# Nanobody variants against dephospho-CoA kinase

A threonine on a helix marks this site on dephospho-CoA kinase from Pseudomonadota, the enzyme that completes coenzyme A synthesis. Set among alanines and leucines, it offers a binder both a methyl group to pack against and a hydroxyl to hydrogen-bond with.

Target sequence: MALRIGLTGGVACGKSTVAEMLKAAGAHVLDADVIARELVAPGSPALRAIIAHFGPAFSAPGGGLDRAALRARIFADPAAKTWLEALLHPLIRATFMTASAALAEQHPQTPLVWVVPLLVENDYRPLLDQVLVVDCPRSVQVERLRARPGWTKEQVTAVLAAQCDRAARNAAADWIITNEGTLTELQTQVGLYLRHLRGTGRFA

Starting nanobody (VHH): QLQLVESGGGLVQAGGSMRLSCAASRNIVVSFVGWHRQAPGKQRELVAKILLDLIIYADSVKGRFTISRDNTKNTVYLQMNSLKVEDTAVYYCAAQDIATQRTYWGQGTQVTVSS

Predicted starting complex, target first:
Amino acid sequence: MALRIGLTGGVACGKSTVAEMLKAAGAHVLDADVIARELVAPGSPALRAIIAHFGPAFSAPGGGLDRAALRARIFADPAAKTWLEALLHPLIRATFMTASAALAEQHPQTPLVWVVPLLVENDYRPLLDQVLVVDCPRSVQVERLRARPGWTKEQVTAVLAAQCDRAARNAAADWIITNEGTLTELQTQVGLYLRHLRGTGRFA
Amino acid sequence: QLQLVESGGGLVQAGGSMRLSCAASRNIVVSFVGWHRQAPGKQRELVAKILLDLIIYADSVKGRFTISRDNTKNTVYLQMNSLKVEDTAVYYCAAQDIATQRTYWGQGTQVTVSS
Repeated sequence: MALRIGLTGGVACGKSTVAEMLKAAGAHVLDADVIARELVAPGSPALRAIIAHFGPAFSAPGGGLDRAALRARIFADPAAKTWLEALLHPLIRATFMTASAALAEQHPQTPLVWVVPLLVENDYRPLLDQVLVVDCPRSVQVERLRARPGWTKEQVTAVLAAQCDRAARNAAADWIITNEGTLTELQTQVGLYLRHLRGTGRFA
Repeated sequence: QLQLVESGGGLVQAGGSMRLSCAASRNIVVSFVGWHRQAPGKQRELVAKILLDLIIYADSVKGRFTISRDNTKNTVYLQMNSLKVEDTAVYYCAAQDIATQRTYWGQGTQVTVSS
């Protein structure tokens, strides 16, 4: 059976860069944020449910979701956030499972990487064979977030507060890739992980 | 209940092209939709399928066949180029509903590739 790797990390720690490196090495990469965005595309049952629940003000021109309006609503209203998560989380998990089964059937020796930003918070571990965490110090996270155009100190603080604590995330890890420095240093850390996987026979 | 109707099959010479269509009776955005084929005396095999932005092709058709969809028409397409005699089969549209895991099948359309 194809190995299922959960890839997570704190915001701005570089999990998308690691995911790209794993994909370039031949792994199948599935991304929760991409899945979530597509689940609410125009014409989808999930979008229809959202508009029916929150009202037509959340519809954007072109028949899509007004994502900014929805983000503002769930930020201000915990019950709205809970409702939206109850709609989407089962669909995201079903998509991961169905896509993974199809990929494993065609390529049983190719690892499947699930990119899940809130992997620990949403209890993904039981669905996975192992958890890979991309870690960096809080100071590096703050530095990288503040370098993003248009980000305020308050936005940086809020995003970091919304995630589980770094120690809890690292405790869930079967492997930790530390991203404190250059891209070359990160490539070295990913290379060590890849060598480990190939040494176990779980990645050709 | 989901109904699937295939169209576009027929006779084509080797090296030719053909496009199959599969019209769904309701929205298929969050369904794993695609094409399987069954040649005489053989088991049904995957040809191509699509779920969101994920596309899977059988190795035998990669580079020759292209799957696509039009969500406004609830339709999935299979563009078949550089057809070979071994592509001769009944082609079935299938959709697996992500939420229920149920799979629905069309009645099939014959594709015959002559030498």

Every structure and binding outcome here comes from computation, not experiment. Numbering runs sequentially along each chain and follows no antibody scheme.

The threonine is target Thr98, which at the start meets binder Phe32 and Ile98 and forms a hydrogen bond with binder Gln101. The binder's CDR2 lies against target Ala99, Ala102 and Leu103 on the same helix, while parts of CDR1 and CDR2 cover a second patch, from target Ile35 to Pro45. Each trial alters the template, meaning the best design so far, and is compared with it.

## 1. L51D

L51D, in CDR2, is predicted to diminish binding sharply. Binder Leu51 only grazes target Thr95 and Ala99, yet the aspartate variant has no reliable pose. A likely reason is that a carboxylate would lose water beside this largely nonpolar helix face without gaining a charged partner.

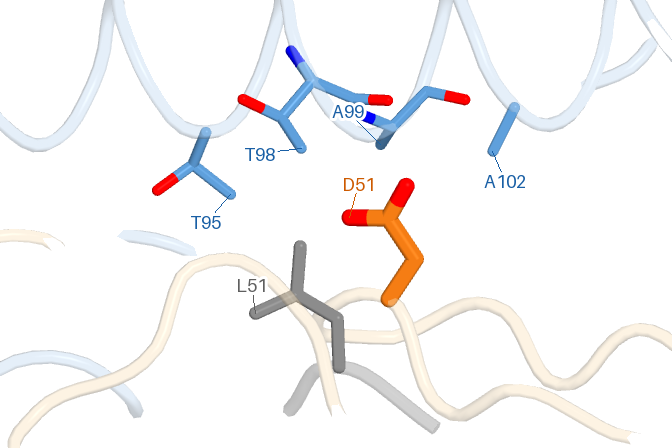
L51D laid onto the template's pose near target Thr95, Thr98, Ala99 and Ala102, with the old side chain gray, the new one orange and target residues blue. Each close-up shows one of several predicted models, with close polar atoms joined by dashes; the description keeps to bonds found in a majority of the models.

## 2. L54Y

With L54Y in CDR2, predicted affinity falls steeply. Binder Leu54 rests against target Ala99 and Leu103, whereas the tyrosine variant cannot be placed with confidence. The long, rigid ring and its hydroxyl may fit poorly where a branched aliphatic group sits comfortably.

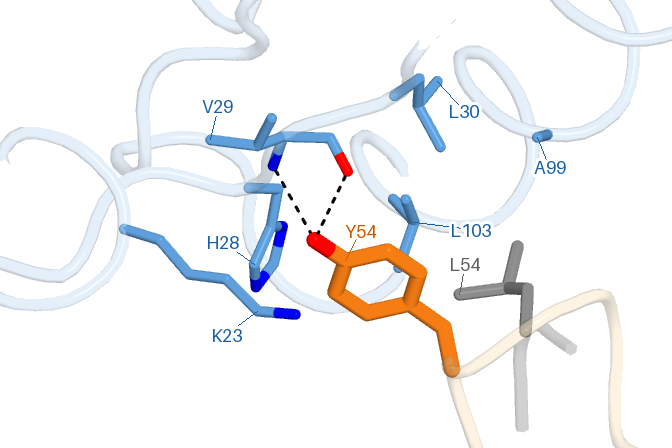
L54Y with target Lys23, His28, Val29, Leu30, Ala99 and Leu103.

## 3. I98F

The CDR3 change I98F underperforms badly in silico. Binder Ile98 packs against target Ala94 and Thr98, one helical turn apart, and no dependable pose emerges with phenylalanine. Both side chains are hydrophobic, so size or shape is the probable difficulty.

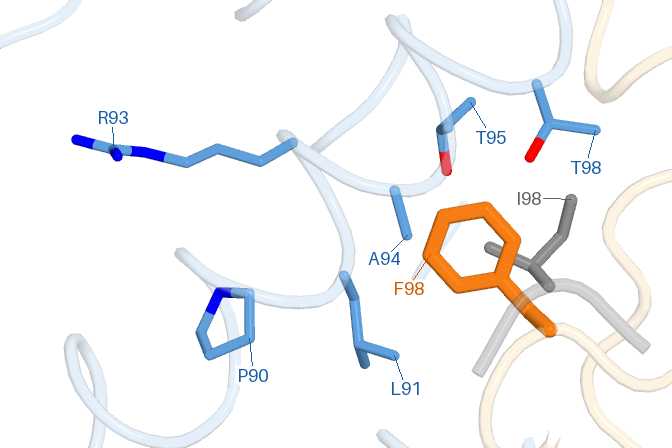
I98F laid onto the template's pose, near target Leu91, Ala94, Thr95 and Thr98.

## 4. K49F

K49F, in CDR2, is expected to hurt binding greatly. Binder Lys49 makes only glancing contact with target Ala102, and the variant's placement is uncertain. So faint a contact does not explain the size of the loss, though the ring might crowd neighbouring binder residues.

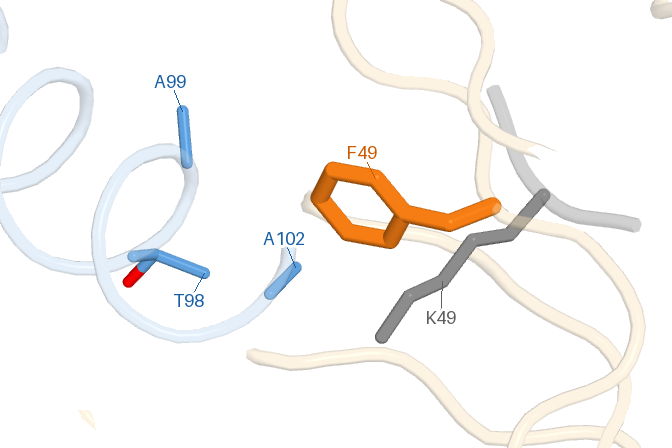
K49F beside target Thr98, Ala99 and Ala102.

## 5. I98L

Predicted binding is reduced by I98L in CDR3. The isoleucine's fit against target Ala94 and Thr98 gives way to a complex with no trustworthy pose. Leucine has the same volume but branches one carbon farther from the backbone, which suggests that this position is sensitive to shape.

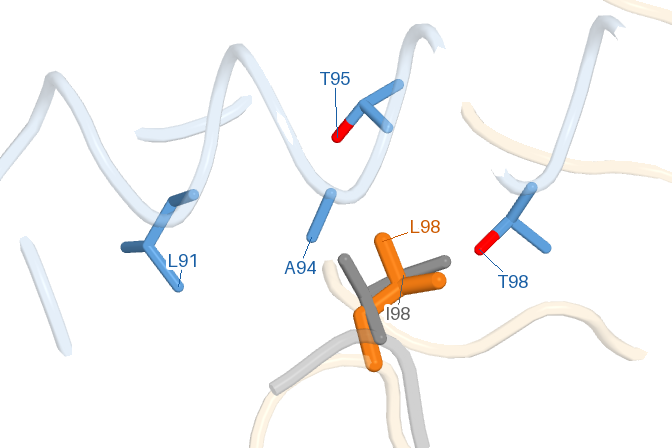
I98L with target Leu91, Ala94, Thr95 and Thr98.

## 6. L51T and I56L

Together, the CDR2 changes L51T and I56L are predicted to diminish binding severely. In the template, binder Leu51 brushes target Thr95 and Ala99, and binder Ile56 lies on target Ala102 and Leu103. The variant has no convincing pose. Added polarity at 51, altered branching at 56, or both could be responsible.

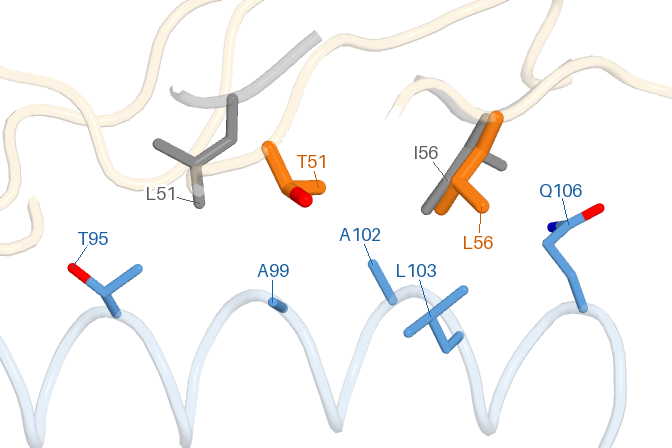
L51T and I56L laid onto the template's pose, with target Thr95, Ala99, Ala102, Leu103 and Gln106.

## 7. I98H

Predicted affinity falls far with I98H in CDR3. Histidine brings a flat, polar ring to the spot where isoleucine meets target Ala94 and Thr98, and the complex is no longer modelled with confidence. Read alongside phenylalanine and leucine, it points to a preference for a compact, beta-branched hydrophobe.

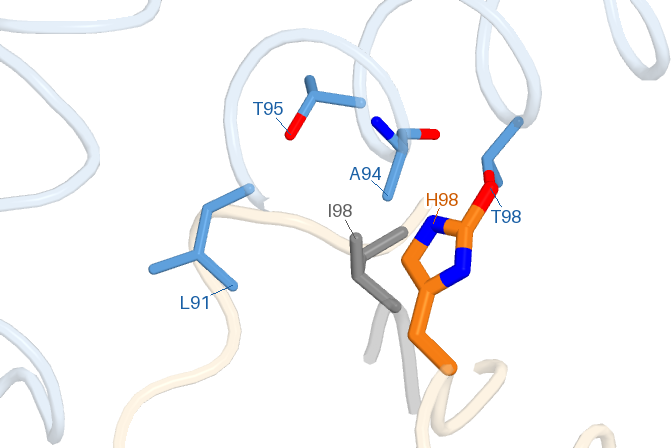
I98H near target Leu91, Ala94, Thr95 and Thr98.

## 8. A99L

A99L, in CDR3, is predicted to boost binding greatly. Binder Ala99 scarcely reaches target Leu91, while the new leucine packs against it. The longer side chain plausibly closes a gap and shields nonpolar surface on both partners from water. This variant becomes the template.

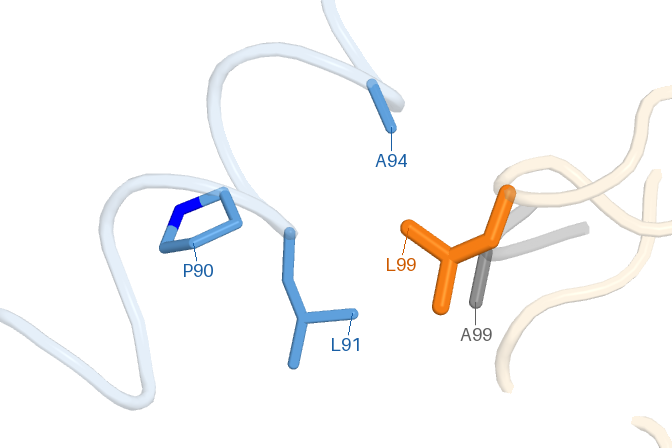
A99L with target Pro90, Leu91 and Ala94.

## 9. K49F and L51S

The CDR2 pair K49F and L51S underperforms in silico by a wide margin. In the current template, binder Leu51 packs against target Thr98, and binder Lys49 still skims target Ala102. The variant cannot be positioned reliably. Serine would give up leucine's nonpolar bulk, but K49F alone carries a large penalty in trial 4, so serine's share is unknown.

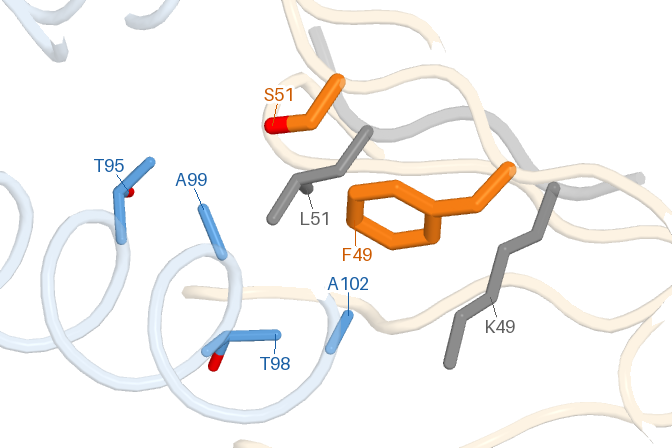
K49F and L51S beside target Thr95, Thr98, Ala99 and Ala102.

## 10. I56F

I56F, in CDR2, is expected to hurt binding badly. Binder Ile56 sits against target Ala102, Leu103 and Gln106, and with phenylalanine the pose is unresolved. The ring may be too bulky to let this part of the binder lie close to the helix.

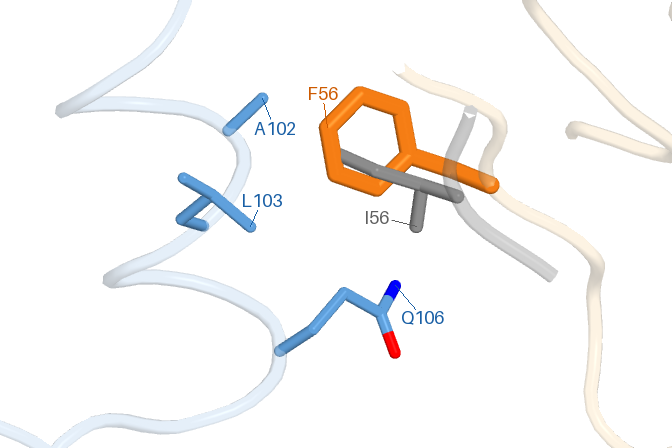
I56F with target Ala102, Leu103 and Gln106.

## 11. I98L alongside Leu99

When I98L is made in the template carrying Leu99, predicted binding is greatly reduced. Binder Ile98 here contacts target Thr95 as well as Ala94 and Thr98, and the leucine variant again lacks a credible pose. The added packing next door apparently does not relax the preference for isoleucine's shape.

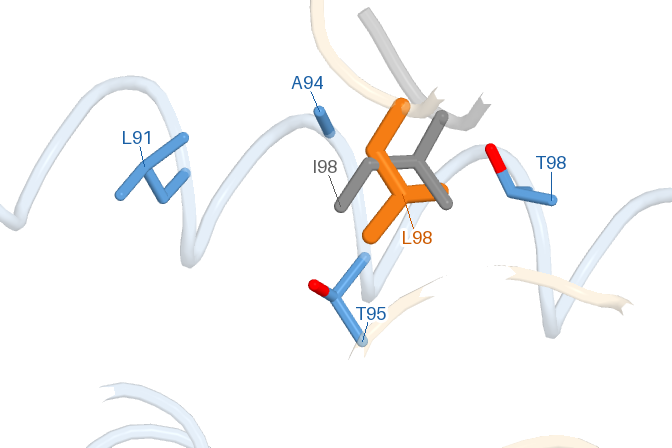
I98L among target Leu91, Ala94, Thr95 and Thr98.

## 12. D53S

Predicted affinity rises with D53S in CDR2. Binder Asp53 has only marginal contact with target Val34 and Glu38 in the template, whereas Ser53 hydrogen-bonds to Glu38 through both backbone and side chain. The change probably relieves repulsion between two carboxylates while supplying a small donor suited to the glutamate. Ser53 joins Leu99 in the template.

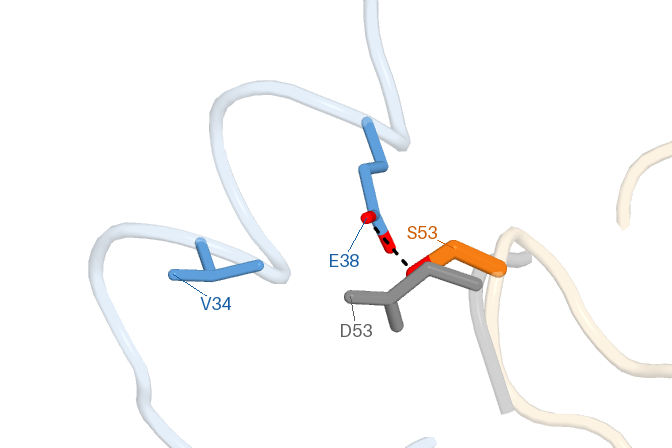
D53S with target Val34 and Glu38.

## 13. V29F and V30L

The variant with V29F and V30L, both in CDR1, outperforms the template in silico. Binder Val29 lies against target Ser44 and Pro45, and Phe29 keeps those contacts while extending to target Leu39. Binder residue 30 trades a faint touch on Leu39 for packing against Pro45. Larger hydrophobes seem to cover this patch more fully, although neither change can be credited separately. Both are carried forward.

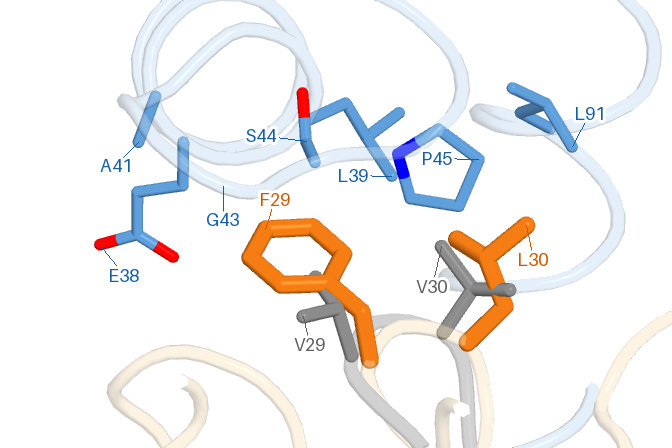
V29F and V30L near target Glu38, Leu39, Ser44, Pro45 and Leu91.

## 14. F32S

Predicted binding is essentially unchanged by F32S in CDR1. Binder Phe32 covers target Thr98 and Ala102, while serine hardly reaches Thr98. Meanwhile, binder Leu51 gains packing against target Ala99, which may offset the missing ring. A visible contact is evidently not always an essential one. The template keeps Phe32.

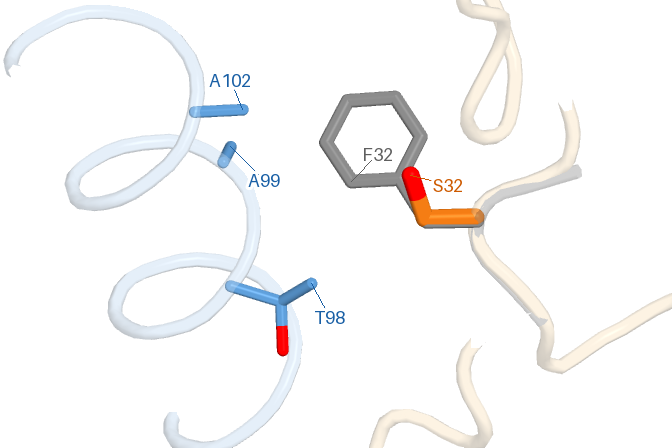
F32S beside target Thr98, Ala99 and Ala102.

## 15. L52G and S53D

Combining L52G and S53D in CDR2 is predicted to diminish binding heavily. In the template, binder Leu52 leans on target Glu38 and Leu39, and binder Ser53 hydrogen-bonds to Glu38. Neither new residue holds a stable contact with the target, and the binder shifts position. Aspartate reverses the change from trial 12, and glycine probably adds to the cost by removing a side chain and loosening the loop, though it is not tested alone.

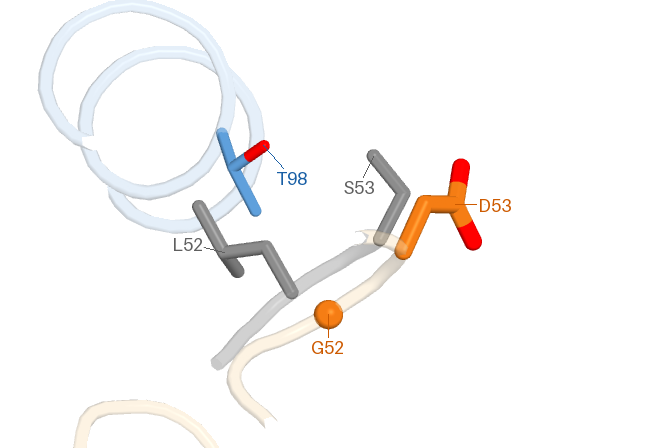
L52G and S53D with target Thr98, the old binder laid onto the new pose.

## 16. L30V and Q96L

L30V in CDR1 and Q96L in CDR3 leave predicted affinity about level. Binder Leu30 packs against target Pro45, whereas valine only brushes target Leu39 and Leu91. Binder residue 96 stays at the fringe of target Thr98 as either glutamine or leucine. The result hints that Leu30 is dispensable, but the two changes could also cancel. Neither is kept.

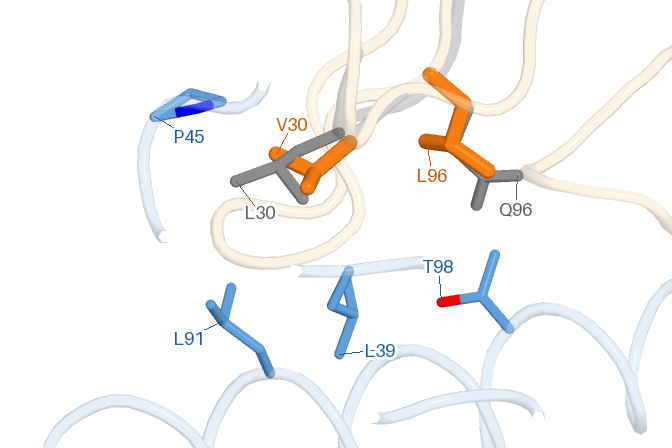
L30V and Q96L with target Leu39, Pro45, Leu91 and Thr98.

## The final design

The best design overall is the template from trial 13, carrying V29F, V30L, D53S and A99L. It far outperforms the starting nanobody in silico, and its interface is predicted with confidence.

Final sequence: QLQLVESGGGLVQAGGSMRLSCAASRNIFLSFVGWHRQAPGKQRELVAKILLSLIIYADSVKGRFTISRDNTKNTVYLQMNSLKVEDTAVYYCAAQDILTQRTYWGQGTQVTVSS

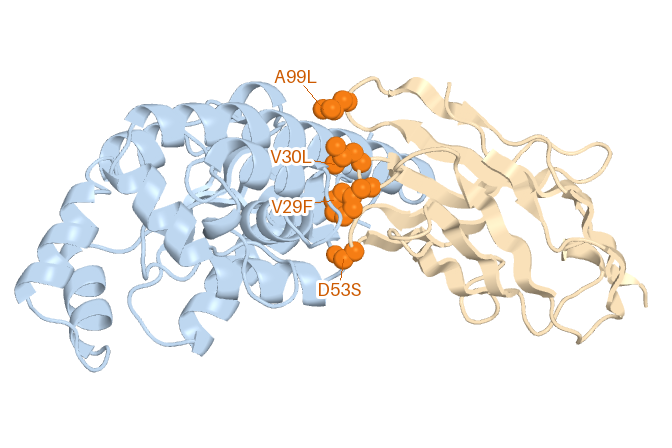
The whole final complex, with the target pale blue, the binder pale orange and side chains that differ from the start as orange spheres.

## What this target wants from a binder

The predictions favor closely fitted aliphatic side chains along the target helix from Leu91 to Leu103. In CDR3, that means isoleucine at binder position 98, against target Ala94 and Thr98, and leucine at 99, long enough to reach target Leu91. In CDR2, it means leucine at 51 and 54 and isoleucine at 56. Binder Gln101 keeps its hydrogen bond to target Thr98, though no trial tests its importance.

On the second patch, the predictions favor a small, neutral hydrogen-bond donor at binder position 53, facing target Glu38, with binder Leu52 retained beside it. Phenylalanine and leucine at binder positions 29 and 30 together suit target Leu39, Ser44 and Pro45. Binder position 32 tolerates serine, and valine at 30 is tolerated when paired with leucine at 96.

The predictions argue against aspartate at binder positions 51 and 53, the aromatic replacements tried at 49, 54, 56 and 98, and even the seemingly conservative leucine at 98. Small polar residues at 51, leucine at 56 and glycine at 52 are also suspect, but appear only in paired changes. Extra hydrophobic bulk is expected to help where it reaches uncovered nonpolar surface, and to hurt where the existing side chain already fits the helix.